# Editing a nanobody against an XRE family regulator

The target is an XRE family transcriptional regulator from Macrococcus, possibly a single domain of it.

Target sequence: MDNAQIMAAIKYHRENLGYTSSEVADAIGYDVSKYSRLENNKQPILGSEMVSIAQLFNMTLDELIHIPTRKR

Starting nanobody, numbered sequentially along the chain: QVQLVESGGGLVQAGGSLRLSCAASGSITSDHAMGWYRQAPGKQRELVAAIFRSGRTIYADSVKGRFTLSRDNAKNTVYLQMNSLKPEDTAVYYCNVLSIPGYWGQGTQVTVSS

Here is the predicted structure of the unmutated complex.
């Protein structure tokens, strides 16, 4: 699983839960422009950043990095 | 070095109120998003409320309308006002800097009796 697949899943969950890019950026210590580069695959996500986002979203890491294939 | 000190927990009857405080070092509350988490015995730690640098707050569904998160940047402190407390709110409450997910203190115990 590559960085682009991980970020596509994170973006899906962010939008589905109604968080702004700025709020997710806050959760990992970024400004919004730096987060935009992350979401657009201009830099790789770090494991600690994934943990911070998972905690904000109330998800396990496994849930965070996968887009649901069906509702539930 | 990040330092966070939770306080304000205690024993309270159902329907009662408590105010938790989280005193942080330096300028942490102005520079970072802050959150309150709780962990009941045998359960996973869960997000209760968060406040972003913008000042916007979010809440877990189970506490919406009952809990209010606020921030005083001059004192570098965040507060969790907990009203209409229920026995299911019984847990150790932790404050946390969202961008530093591995740093947890001892927390403050909240016990709600029926």
């Amino acid at each position: 699983m590559d960085n682009a697949q991980i970020m596509a899943a994170i973006k899906y969950h962010r939008e589905n839960l109604g968080y702004t890019s700025s709020e997710v950026a806050d959760a990992i210590g970024y400004d919004v422009s730096k987060y935009s580069r992350l979401e657009n695959n201009k830099q790789p996500i770090l494991g600690s950043e994934m943990v911070s986002i998972a905690q904000l979203f109330n998800m396990t890491l496994d849930e965070l990095i996968h887009i649901p294939t069906r509702k539930r | 070095q990040v330092q966070l000190v939770e306080s304000g927990g205690g024993l309270v009857q159902a329907g009662g109120s408590l105010r938790l405080s989280c005193a942080a070092s330096g300028s942490i509350t102005s520079d970072h998003a802050m959150g309150w988490y709780r962990q009941a015995p045998g359960k996973q730690r869960e997000l209760v409320a968060a406040i972003f640098r913008s000042g916007r707050t979010i809440y877990a569904d189970s506490v919406k309308g009952r809990f209010t998160l606020s921030r005083d940047n001059a004192k570098n402190t965040v507060y969790l006002q907990m009203n209409s407390l229920k026995p299911e709110d019984t847990a150790v409450y932790y404050c946390n800097v969202l961008s530093i997910p591995g740093y947890w203190g001892q927390g403050t115990q909240v016990t709600v009796s029926s």

All structures and binding effects described here are computed, and none is measured.

## CDR2 and its partners around target Asp26

In the binder's CDR2, Phe52 rests against target Tyr19, Glu23, Asp26 and Leu56. What happens on editing Phe52 to Trp? The edit is predicted to be harmful. Trp keeps those partners and hydrogen-bonds to the Glu23 backbone, but binder Ala33 and Arg53 lose contacts with Asp26. The larger ring probably displaces its neighbors.

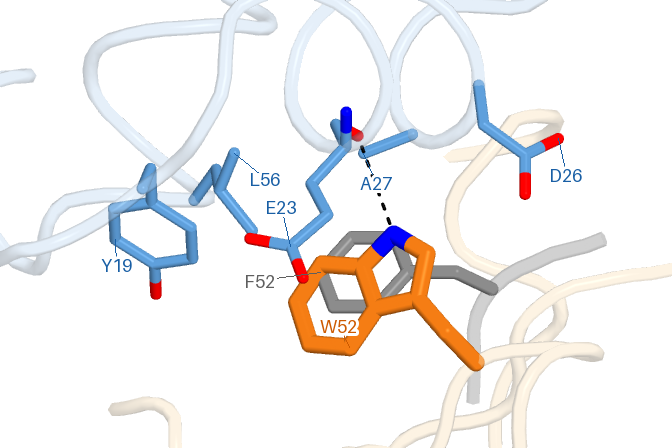
Phe52 to Trp near target Tyr19, Glu23, Asp26 and Leu56, with the old side chain gray, the new one orange and target residues blue. Throughout, dashed lines are the polar contacts of just the one model drawn; only those that persist from model to model count as bonds in the text.

How does Phe52 to Ile fare against that same patch? Predicted binding is greatly reduced, and no reliable bound arrangement emerges. Ile is hydrophobic too, but its branched shape may be a poor substitute for a flat ring.

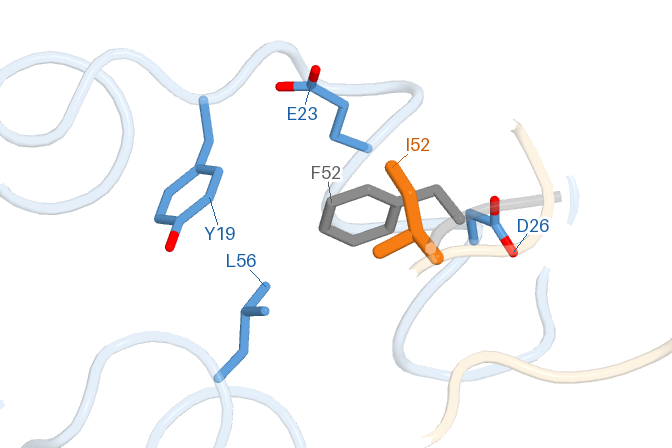
Phe52 to Ile beside target Tyr19, Glu23, Asp26 and Leu56.

Binder Arg53 lies against target Asp26, forming a salt bridge and a backbone hydrogen bond, and also bonds to the target's Tyr30 backbone. In CDR3, Ser99 pairs backbones with target Ala27 and touches Ile28, while Ile100 grazes target Ser52. What comes of combining Arg53 to Phe, Ser99 to Asp and Ile100 to Leu? This step is far inferior by the score, with the binder's placement uncertain. Losing the salt bridge may contribute, but no edit can be singled out.

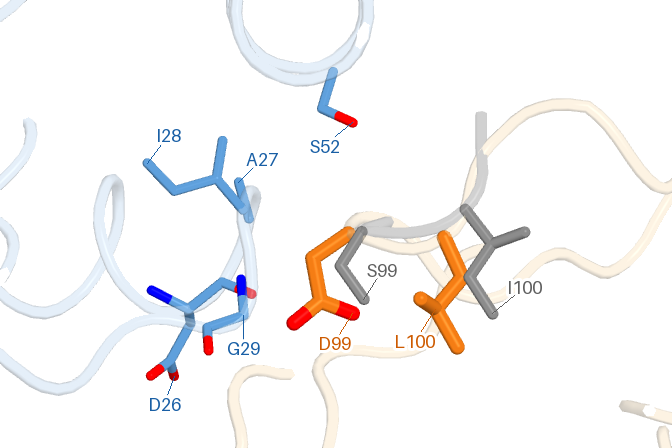
Ser99 to Asp and Ile100 to Leu, laid onto the earlier pose near target Ala27, Ile28 and Ser52.

What if Arg53 to Tyr is the only edit at that Asp26 contact? It is expected to reduce affinity sharply. Tyr retains only the backbone hydrogen bond to Asp26, suggesting that a neutral ring cannot replace a positive charge beside this carboxylate.

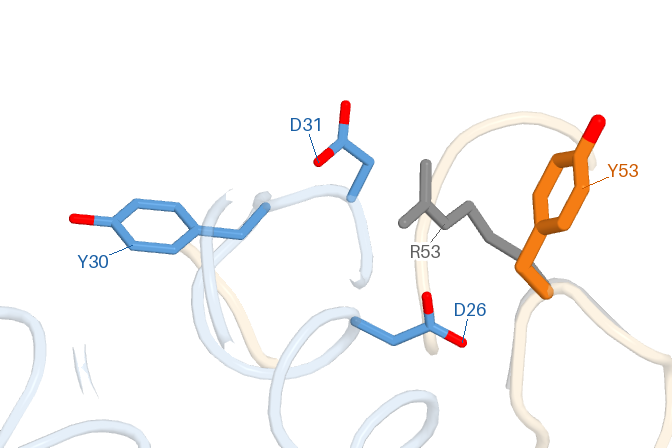
Arg53 to Tyr near target Asp26, Tyr30 and Asp31.

Phe52 to Tyr adds a hydroxyl to the ring facing target Tyr19 and Leu56. Does it matter? The edit is predicted to be highly deleterious, leaving no dependable pose. Perhaps the hydroxyl finds neither room nor a partner.

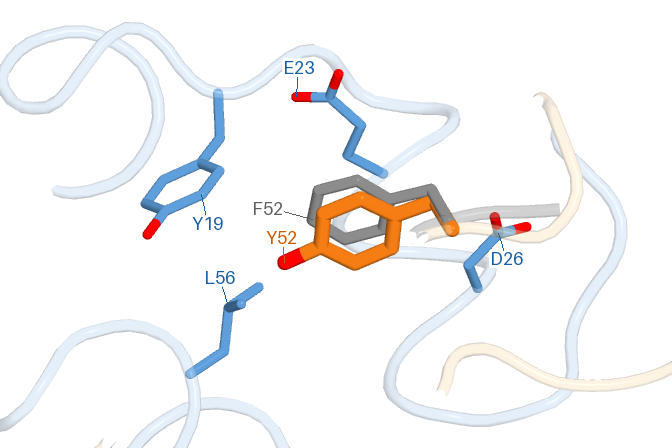
Phe52 to Tyr, laid onto the earlier pose among target Tyr19, Glu23, Asp26 and Leu56.

## CDR3 and neighboring CDR2

Binder Leu98 contacts target Ala27 and hydrogen-bonds through its backbone to target Ser52. What does Leu98 to Lys do? Predicted binding is improved, and this design becomes the baseline. Lys keeps only the Ala27 contact. Binder Ile100 settles against target Ile28 and Ser48, and framework Tyr37 bonds to the target's Gln55 backbone, while binder Ser99 and Leu47 lose contacts. Lys forms no salt bridge, so the gain may come from this rearrangement.

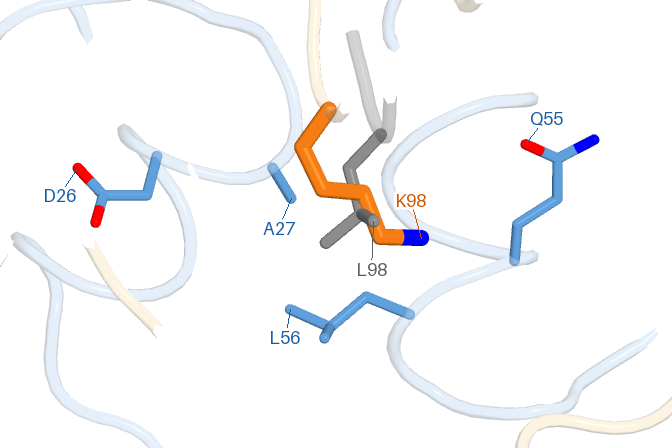
Leu98 to Lys near target Asp26, Ala27, Gln55 and Leu56.

Binder Pro101 initially touched target Val51 and Ser52, but now has no stable partner. How does Pro101 to Asn turn out? It is predicted to be very harmful. Asn only brushes target Ser48 and Ser52, and binder Phe52, Arg53 and Ile100 each give up contact, though Arg56 reaches the target's Gly18 backbone. In this version of the loop, proline's rigidity may help position its neighbors.

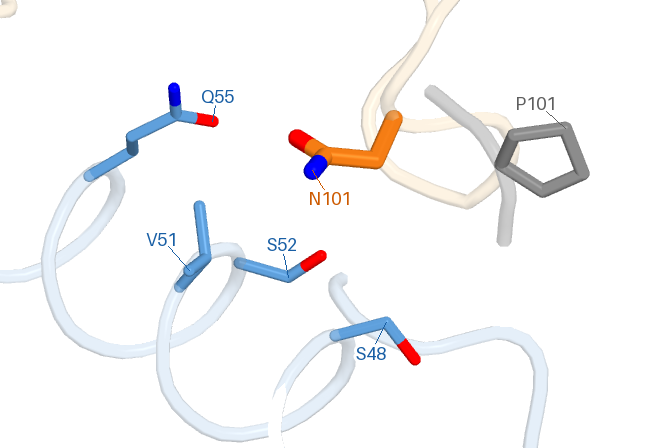
Pro101 to Asn near target Ser48, Val51, Ser52 and Gln55.

Back in CDR2, what does Phe52 to Leu mean for the packing against target Tyr19, Glu23, Asp26 and Leu56? A large drop in affinity is expected, and the complex cannot be modelled with confidence. As with Ile, hydrophobicity alone seems insufficient.

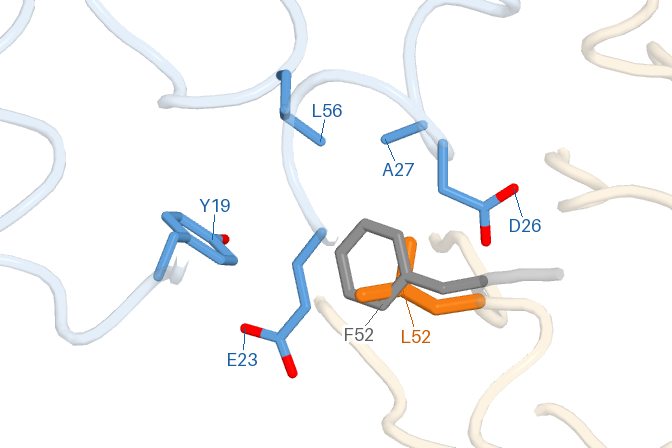
Phe52 to Leu beside target Tyr19, Glu23, Asp26 and Leu56.

And what of Phe52 to His, which offers that patch a different flat ring? The result is far inferior by the score, again without a trustworthy pose. His may be too small and polar for the site.

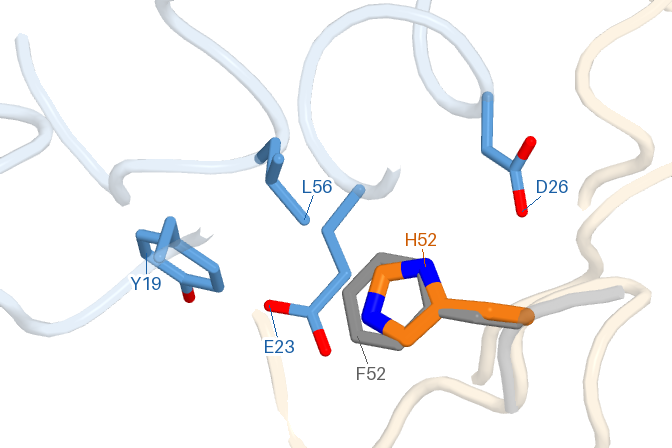
Phe52 to His, laid onto the earlier pose among target Tyr19, Glu23, Asp26 and Leu56.

Binder Ile100 now leans on target Ile28, Ser48 and Glu49. What is the effect of shortening it, Ile100 to Val? The edit is predicted to be roughly neutral, and the baseline keeps Ile. Val touches target Gly29 and Tyr30 instead, apparently an even trade.

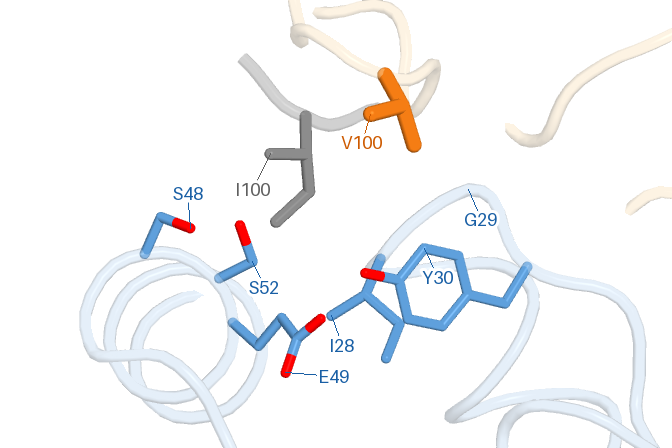
Ile100 to Val near target Ile28, Gly29, Tyr30, Ser48 and Glu49.

Binder Ser99 only skims target Ala27, Ile28, Gly29 and Ser52 in the baseline. Where does Ser99 to Trp lead? Predicted binding is much reduced. Trp makes only glancing contact, binder Ile100 leaves Ile28 and Ser48, and Arg53 loses its bond to target Tyr30. Although binder Leu47 regains target Leu56, the bulky ring seems to unsettle the loop.

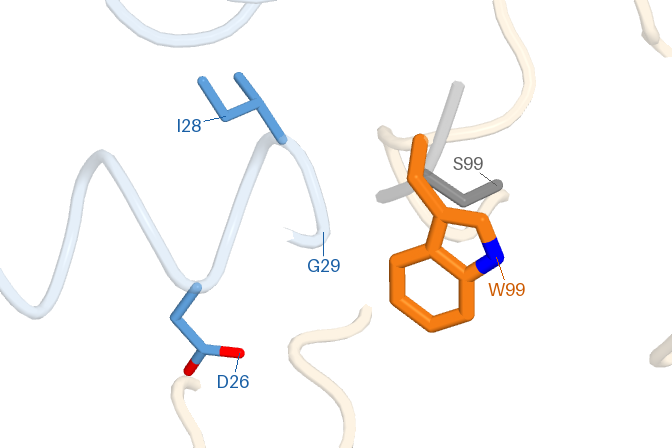
Ser99 to Trp near target Asp26, Ile28 and Gly29.

## The CDR2 face opposite target Glu23 and Asp26

Binder Arg53 still engages target Asp26 and the Tyr30 backbone. How does the polar edit Arg53 to Asn compare? It is predicted to be strongly deleterious. Asn holds no lasting contact, and binder Tyr37, Phe52 and Ile100 lose interactions, though Arg56 gains one. Together with the Tyr result, this suggests that the site needs arginine's charge and reach.

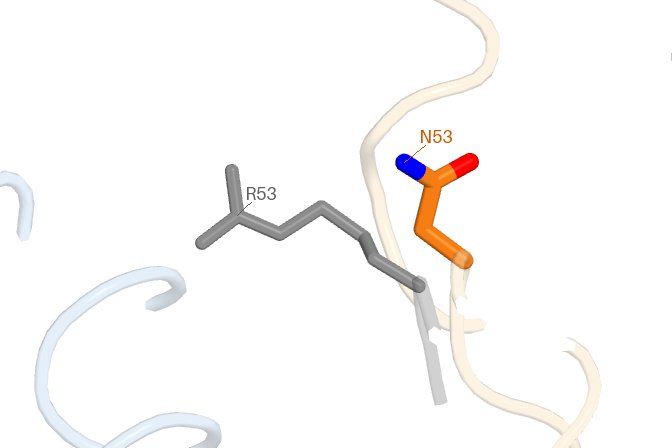
Arg53 to Asn, with the old binder laid onto the new pose and no target residue near enough to draw.

Binder Ile58 touches just target Tyr19. What follows from Ile58 to Arg? The edit is expected to enhance affinity, and it joins Lys98 in the baseline. Arg keeps Tyr19, lies along target Glu23 in a salt bridge, and hydrogen-bonds to the target's Gly18 backbone. Its long stem probably preserves the packing while its charged tip reaches partners that Ile cannot use.

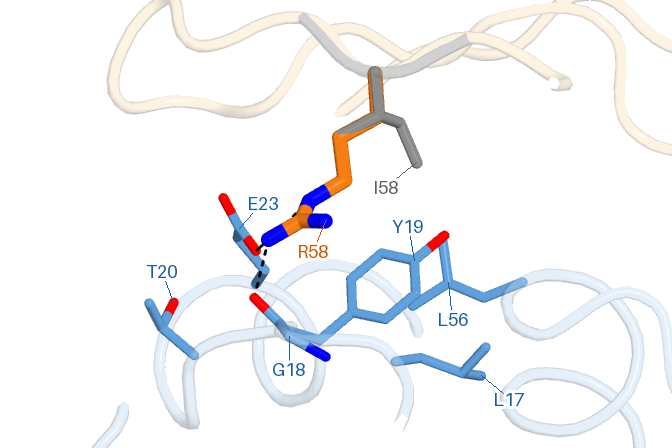
Ile58 to Arg near target Gly18, Tyr19 and Glu23.

Binder Phe52 touches the target's acidic Glu23 and Asp26 as well as Tyr19 and Leu56. What does a positive charge do here, with Phe52 to Lys? It is far inferior by the score and yields no credible pose. Nearby acids apparently cannot compensate for losing the ring.

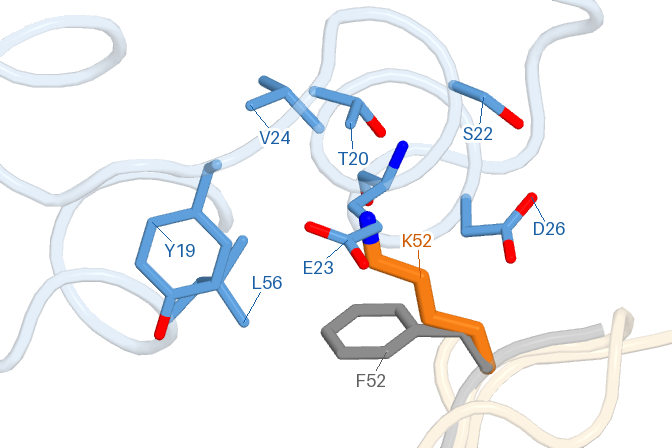
Phe52 to Lys, laid onto the earlier pose among target Tyr19, Glu23, Asp26 and Leu56.

## CDR1 and CDR3

In CDR1, Ala33 sits against target Asp26, while Thr29, like Pro101 in CDR3, has no regular partner. How do Thr29 to Ser, Ala33 to Pro and Pro101 to Asn perform together? Predicted binding is greatly reduced. Pro33 still meets Asp26, and the other new residues make no stable contact. Binder Phe52 loses target Tyr19 and Arg53 loses target Tyr30, while framework contacts shift. This step cannot apportion the loss among its edits.

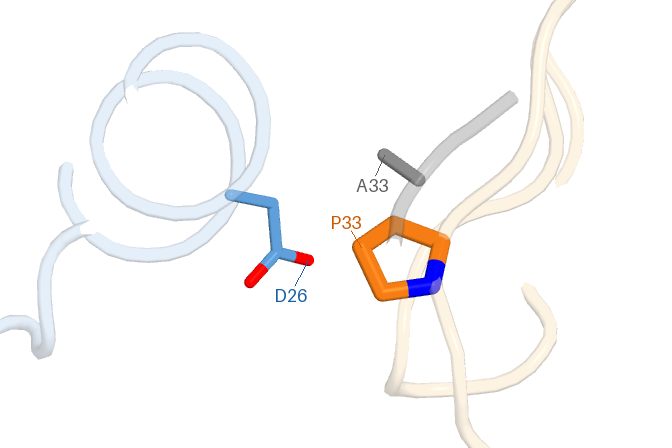
Ala33 to Pro, from the combined edits, beside target Asp26.

What does Ala33 to Pro do alone at its Asp26 contact? It is predicted to be very harmful. Pro keeps that contact, but binder Arg53 loses its packing on Asp26 and its bond to Tyr30, and Ile100 leaves target Ile28. Proline's constrained backbone may distort the adjoining loops.

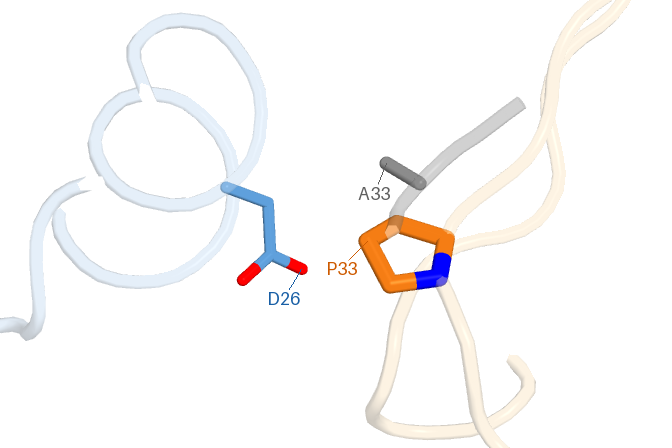
Ala33 to Pro alone, beside target Asp26.

Binder Lys98 touches target Ala27, whereas Pro101 and Gly102 have no consistent partners. What results from Lys98 to Leu, Pro101 to Asn and Gly102 to Gln? The combination is predicted to be beneficial and becomes the baseline. Leu keeps Ala27, and Gln makes no persistent contact. Asn now rests on target Val51 and hydrogen-bonds to target Ser52 and the Ser48 backbone. Binder Ser99 takes over Ile28 from Ile100, and Tyr37 lets go of target Gln55. Asn101 fared badly in earlier designs, so its fit probably depends on its surroundings, and no single edit earns the credit.

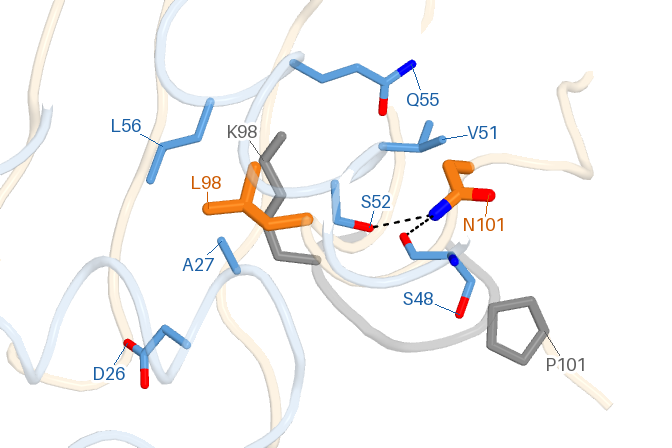
Lys98 to Leu and Pro101 to Asn near target Ala27, Ser48, Val51 and Ser52.

## The whole interface

The best design overall carries Ile58 to Arg, Pro101 to Asn and Gly102 to Gln, with position 98 back at Leu. It has a confidently modelled interface and is far superior to the starting nanobody by the score.

Final nanobody: QVQLVESGGGLVQAGGSLRLSCAASGSITSDHAMGWYRQAPGKQRELVAAIFRSGRTRYADSVKGRFTLSRDNAKNTVYLQMNSLKPEDTAVYYCNVLSINQYWGQGTQVTVSS

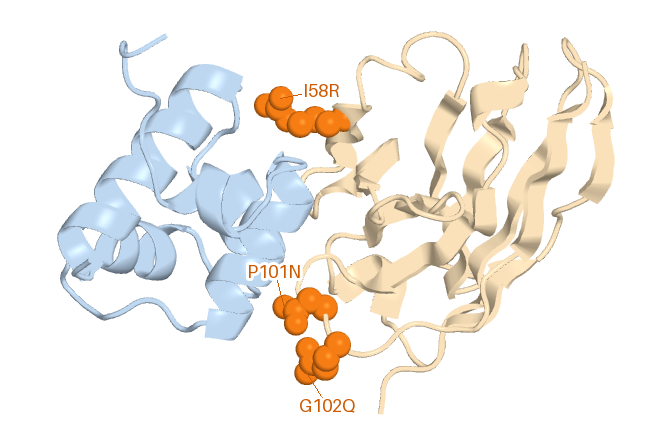
The final complex, with the target pale blue, the binder pale orange and side chains that differ from the start as orange spheres.

Against this target, the predictions favor an interface anchored by CDR2. Binder position 52 wants Phe against target Tyr19, Glu23, Asp26 and Leu56, since every replacement tried fares worse. Long, positive side chains suit the target's acids, with Arg53 pairing with Asp26, and Arg56 and Arg58 with Glu23. Binder Ala33 also sits against Asp26, while framework Leu47 contacts target Leu56 and Asn58.

CDR3 is best judged as a unit. The favored loop puts Leu98 on target Ala27, a small Ser99 along Ala27 and Ile28, and a hydrogen-bonding Asn101 by target Ser48 and Ser52, with Gln102 alongside. Position 100 accepts Ile or Val in the setting tested. The predictions argue against neutral replacements for Arg53, Pro at 33, the bulk of Trp at 99, and Asn at 101 without the accompanying loop changes.